The target is a VRR-NUC domain-containing protein: MREKQVEQALVKAVKARGGICPKFVSPGLSGVPDRLVLMPNRKMGFVEVKAPGKKPRALQLYRMKQLTDLGFKCFVLDEVEQIPALIEKIGGGDV

The starting antibody Fv, numbered sequentially along each chain (H: heavy, L: light, target residues unprefixed): VH: QVQLVQSGAEVKKPGASVKVSCKASGYTFTDDYMHWVRQAPGQGLEWMGYINLKIGKTSYHQNFKDRVTMTRDTSISTAYMELSRLRSDDTAVYYCARSDSEEGSDKDLDIWGQGTTVTVSS VL: DIVMSQSPSSLSASVGDRVTITCKSSQSIYNDVFLKYAYAWYQQKPGKSPKLLIYWAYYRASGVPDRFSGSGSGTDFTLTISSLQPEDFATYYCQQSFGGSTFGQGTKLEIK

All structures and binding effects here are computed, and none has been measured.

H:Ser101Ile replaces a CDR-H3 serine that rests against Arg57. The result is a predicted loss, so the starting Fv remains the working design. The mutant cannot be placed reliably on the target; perhaps the loop, with its present sequence, accommodates a branched side chain poorly.

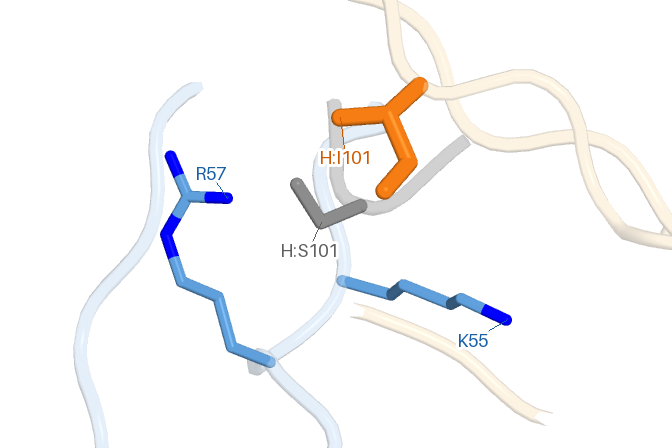
H:Ser101Ile near Lys55 and Arg57, with the old side chain gray, the new one orange and target residues blue. Each close-up shows one of several predicted models, with close polar atoms joined by dashes; some don't hold up in repeat predictions, and the text doesn't count them.

L:Val33Ala trims a CDR-L1 valine that touches Cys74 and Phe75 and forms a backbone-to-backbone hydrogen bond with Val76. A loss is predicted. No dependable pose emerges, but the valine's bulk may help hold the backbone against this target strand.

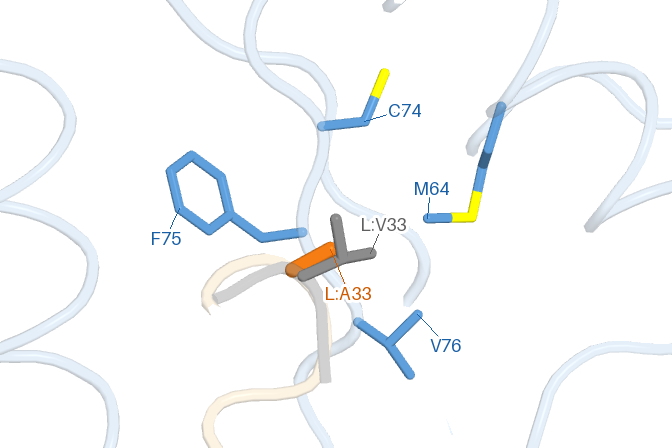
L:Val33Ala with Met64, Cys74, Phe75 and Val76.

H:Tyr33Asp, H:Ile55Asp and H:Ser105Gly come together. The tyrosine lies on Ala58 and Leu61, the isoleucine meets Tyr62, and the serine grazes Lys55. This mutant gives a predicted loss. Its placement is uncertain, though putting charges at largely nonpolar contacts could be costly.

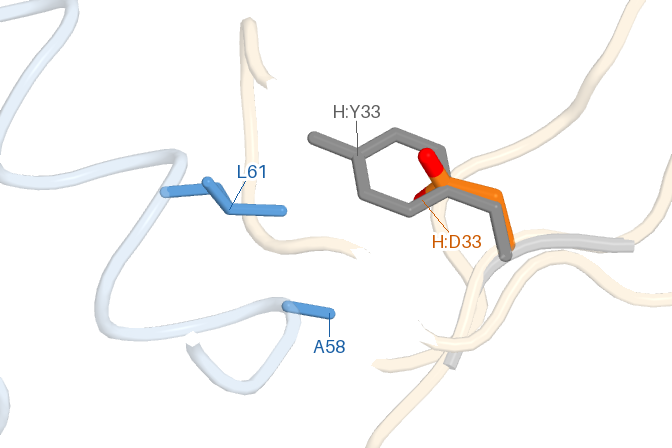
H:Tyr33Asp near Ala58 and Leu61, with the mutant laid onto the earlier pose.

H:Asp32Tyr, H:Asp100His and L:Ser101Thr change peripheral residues: the aspartates brush Ala58 and Lys55, respectively, and the serine has no lasting contact. The combination brings a predicted gain and becomes the working design. H:His100 sits against Lys55 and Leu61, while the other new residues make no consistent contact. The pose also shifts. H:Asp31 trades its Arg57 contact and backbone hydrogen bond with Ala58 for packing against Ala58, which H:Tyr33 leaves. H:Glu102 reaches Leu61, and L:Tyr55 reaches Lys55. The histidine ring may encourage this arrangement, but its contribution is not isolated.

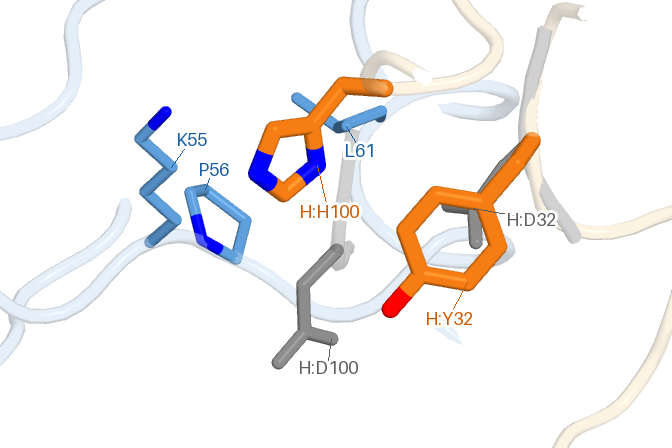
H:Asp100His and H:Asp32Tyr near Lys55, Pro56 and Leu61, with the old binder laid onto the new pose.

L:Val33Pro, L:Phe34Met and L:Leu35Ile rewrite part of CDR-L1. The valine touches Phe75 and pairs with the Val76 backbone, and the phenylalanine covers Pro56, Leu61 and Val76. The leucine nestles among Phe75, Gln82, Leu86 and Lys89, its backbone hydrogen bonding to Gln82. The predicted loss is large, and no convincing pose remains. Proline lacks a backbone NH and could disrupt the strand pairing, although the other substitutions may also spoil the fit.

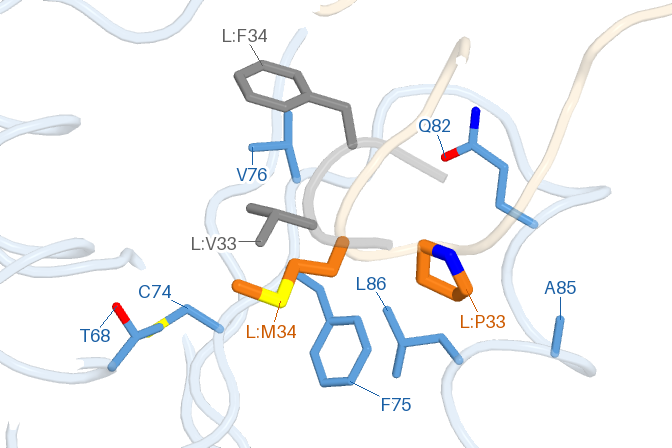
L:Phe34Met and L:Val33Pro with Cys74, Phe75, Val76 and Gln82.

H:Ser101Ile is tried on the current working design, where the serine only skims Ala58. It produces a large predicted loss. With no trustworthy pose, the contacts cannot explain why.

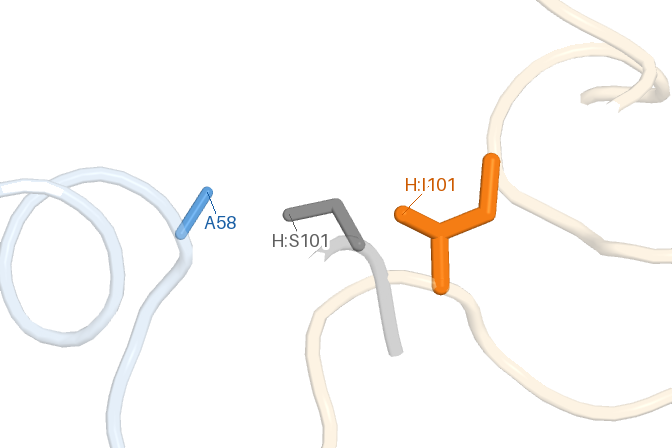
H:Ser101Ile beside Ala58.

H:Ser101Tyr, H:Glu102Asp and H:Asp108Glu alter that same serine, a glutamate lying against Leu61 and Lys65, and an aspartate salt-bridged to Lys55. Together they yield a predicted loss. H:Tyr101 finds Tyr62, H:Glu108 keeps the bridge and H:Glu103 picks up Lys65, but H:Asp102 disengages. The new contacts may not make up for those surrendered in this version of the loop.

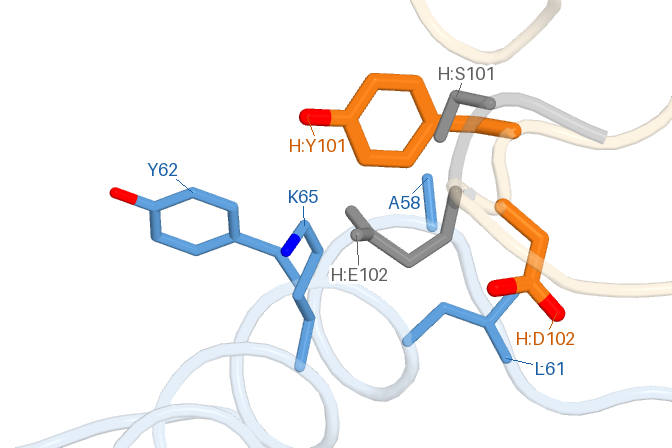
H:Glu102Asp and H:Ser101Tyr with Ala58, Leu61, Tyr62 and Lys65.

H:Gly104Leu adds a side chain at a CDR-H3 position with no regular target contact. A gain is predicted, and the leucine joins the working design. It settles onto Met64 and Lys65, while H:Glu103 gains contact with Lys65 and H:His100 leaves Leu61. The likely benefit is hydrophobic burial, since methionine and the hydrocarbon stem of lysine offer a greasy patch on this helix.

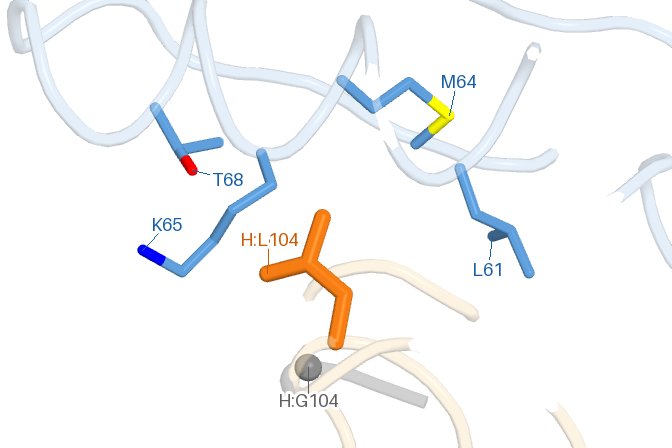
H:Gly104Leu with Leu61, Met64, Lys65 and Thr68.

L:Phe34Met, L:Trp56Arg and L:Tyr59Lys replace three aromatics. The phenylalanine spans Pro56, Leu61 and Val76, the tryptophan lies over Gly53 and Lys55, and the tyrosine touches Gly53 and hydrogen bonds to Glu79. A large predicted loss follows, without a reliable pose. Flat rings probably suit the exposed backbone at Gly53, and new positive charges near Lys54 and Lys55 may be repelled.

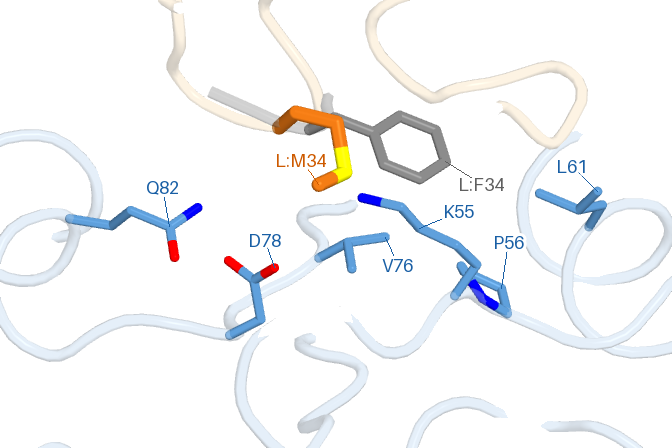
L:Phe34Met with Pro56, Leu61 and Val76.

H:Ser101Asp, H:Ser105His and L:Leu35Tyr change, respectively, a serine now off the target, a serine grazing Leu61, and the leucine among Phe75, Gln82, Leu86 and Lys89. The outcome is a large predicted loss. The binding geometry is unresolved, but tyrosine may be too big for the leucine's niche.

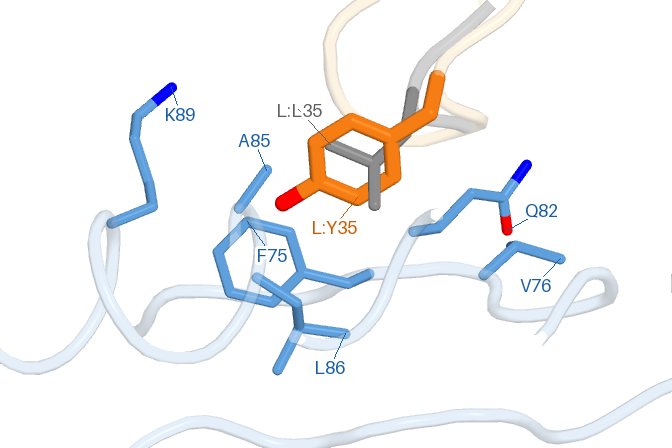
L:Leu35Tyr with Phe75, Gln82, Leu86 and Lys89.

H:Ser101Ile, H:Glu102Gly and L:Tyr58Lys replace residues of which only the glutamate, on Leu61, consistently touches the target. This mutant shows a predicted gain, and all three substitutions carry forward. H:Ile101 rests on Ala58, while H:Gly102 and L:Lys58 have no stable contacts. The isoleucine gave losses twice on its own, so context seems decisive. A flexible neighboring glycine may let it fit, though H:Leu104 and L:Lys58 were also absent from those mutants.

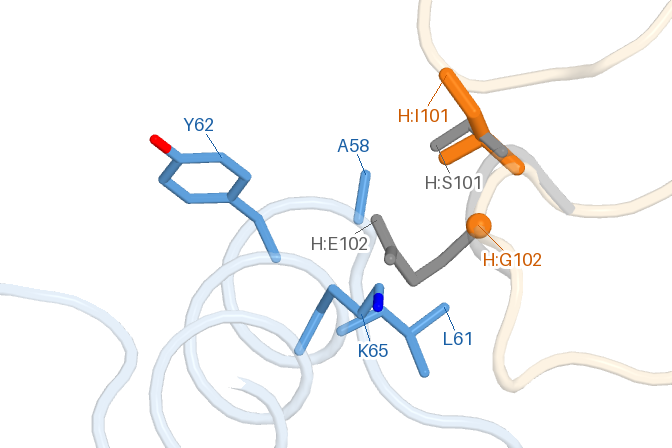
H:Ser101Ile and H:Glu102Gly with Ala58, Leu61, Tyr62 and Lys65.

H:Glu103Tyr, L:Val33Phe and L:Phe34Met involve both chains. The glutamate leans on Lys65 and forms a salt bridge with it, and the valine pairs with the Val76 backbone. The phenylalanine covers Pro56, Leu61 and Val76, with a backbone hydrogen bond to Gln82. The prediction is a large loss. L:Phe33 keeps the pairing and spreads over Leu61, Met64, Cys74, Phe75 and Val76, but L:Met34 retains only Pro56 and Val76. H:Tyr103 touches Lys65 without a salt bridge, and H:Leu104 loses that lysine. Extra packing apparently cannot offset the interactions given up.

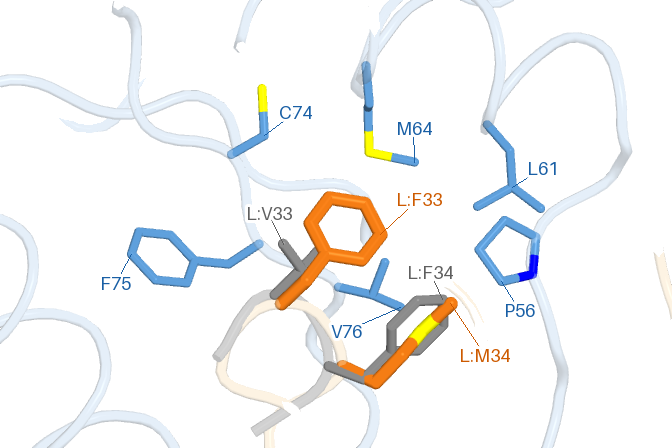
L:Val33Phe and L:Phe34Met with Pro56, Leu61, Met64, Cys74, Phe75 and Val76.

H:Ser105Arg, L:Val33Thr and L:Phe34Gly change the serine brushing Leu61, the valine paired with Val76, and the ring over Pro56, Leu61 and Val76. They add up to a large predicted loss, with no well-defined pose. Glycine would empty the ring's hydrophobic site and loosen the loop, which is one plausible cause.

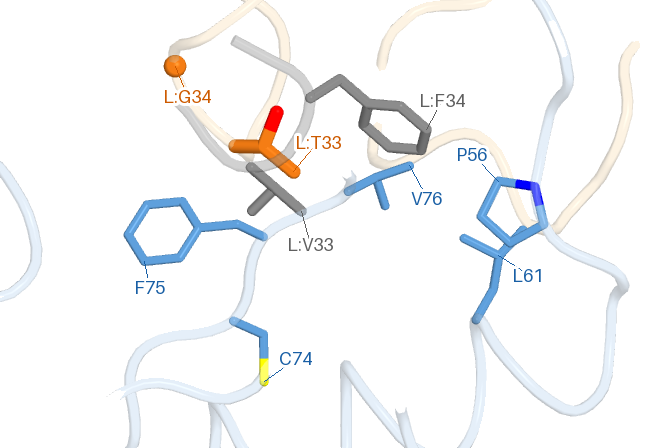
L:Phe34Gly and L:Val33Thr near Pro56, Leu61 and Val76, with the mutant laid onto the earlier pose.

L:Phe34Ile alone replaces that ring over Pro56, Leu61 and Val76. It comes out as a predicted loss. Isoleucine reaches only Val76 and drops the backbone bond to Gln82, although H:Ser105 gains packing with Leu61 and H:Asp106 a salt bridge to Lys55. Hydrophobicity seems insufficient here without phenylalanine's reach and shape.

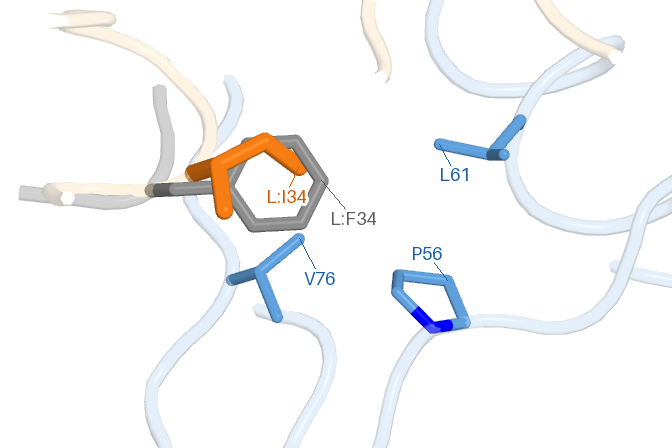
L:Phe34Ile with Pro56, Leu61 and Val76.

H:Tyr33Asp changes a CDR-H1 tyrosine that no longer has a persistent target contact. The result is a predicted gain, and the working design takes the aspartate. It makes no steady contact either, so the interface does not explain the benefit. When this substitution appeared in a losing combination, the tyrosine still had Ala58 and Leu61 contacts to lose.

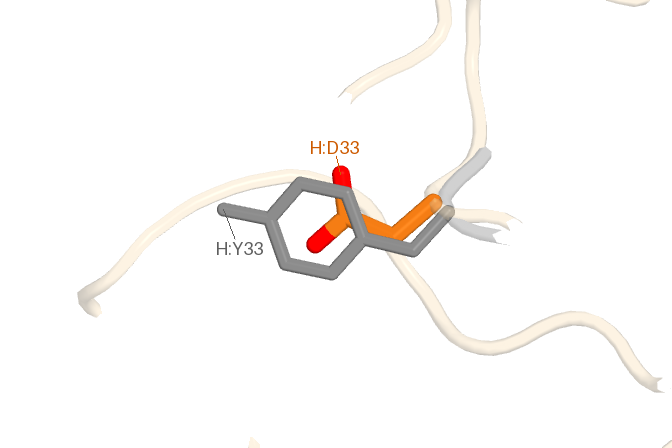
H:Tyr33Asp, with no target residue close enough to draw.

H:His100Asp restores the original residue where histidine lies against Lys55. Predicted binding is essentially unchanged, and the working design keeps histidine. The aspartate forms a salt bridge with Lys55, suggesting that charge pairing and ring packing serve about equally well here.

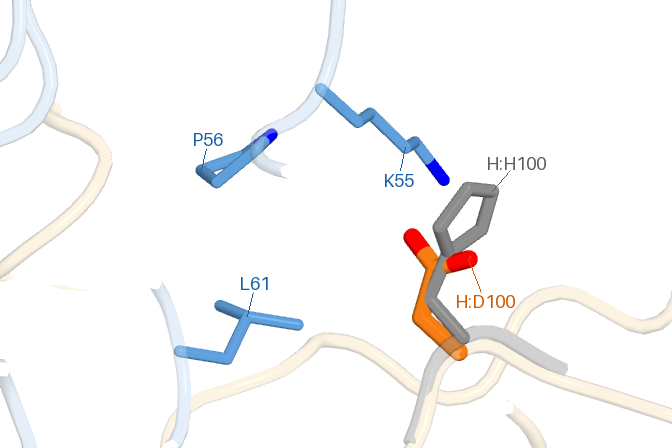
H:His100Asp with Lys55, Pro56 and Leu61.

The best design overall carries H:Asp32Tyr, H:Tyr33Asp, H:Asp100His, H:Ser101Ile, H:Glu102Gly, H:Gly104Leu, L:Tyr58Lys and L:Ser101Thr. It shows a large predicted gain over the start and has a confidently modelled interface.

Its sequence is: VH: QVQLVQSGAEVKKPGASVKVSCKASGYTFTDYDMHWVRQAPGQGLEWMGYINLKIGKTSYHQNFKDRVTMTRDTSISTAYMELSRLRSDDTAVYYCARSHIGELSDKDLDIWGQGTTVTVSS VL: DIVMSQSPSSLSASVGDRVTITCKSSQSIYNDVFLKYAYAWYQQKPGKSPKLLIYWAKYRASGVPDRFSGSGSGTDFTLTISSLQPEDFATYYCQQSFGGTTFGQGTKLEIK

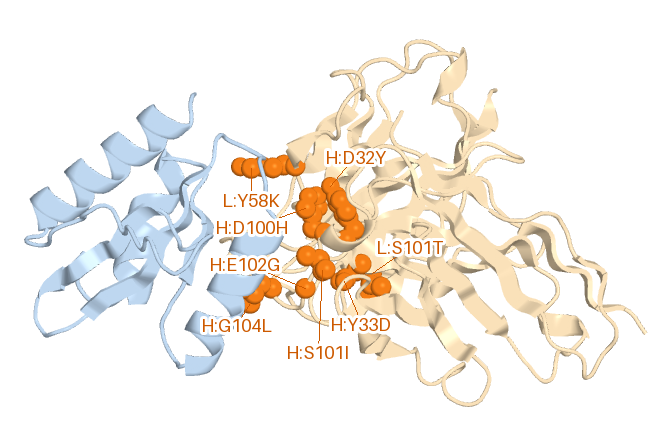
The final complex, with the target pale blue, the binder pale orange and side chains that differ from the start as orange spheres.

Against this target, the predictions favor a closely fitted hydrophobic CDR-L1: L:Val33 paired with the Val76 backbone, L:Phe34 spanning Pro56, Leu61 and Val76, and L:Leu35 beside Phe75 and Leu86. Every mutant that altered this stretch gave a predicted loss, although only L:Val33Ala and L:Phe34Ile were tested alone. Nearby, the favored design keeps the aromatics L:Tyr55, L:Trp56 and L:Tyr59 around the Gly53 loop.

In CDR-H3, the predictions favor leucine at H:104 against Met64 and Lys65, and accept either histidine or aspartate at H:100 facing Lys55. Isoleucine at H:101 is favored only in the setting that includes H:Gly102, H:Leu104 and L:Lys58. Complementary charges complete the modelled interface, pairing H:Glu103 with Lys65, H:Asp108 with Lys55, L:Asp32 with Lys89 and L:Lys36 with Asp78.

The predictions argue against shrinking or reshaping the CDR-L1 hydrophobic residues. More tentatively, since the evidence comes from combined substitutions, they also discourage replacing the target-facing CDR-L2 rings with positive charges or giving up the Lys65 salt bridge for more bulk.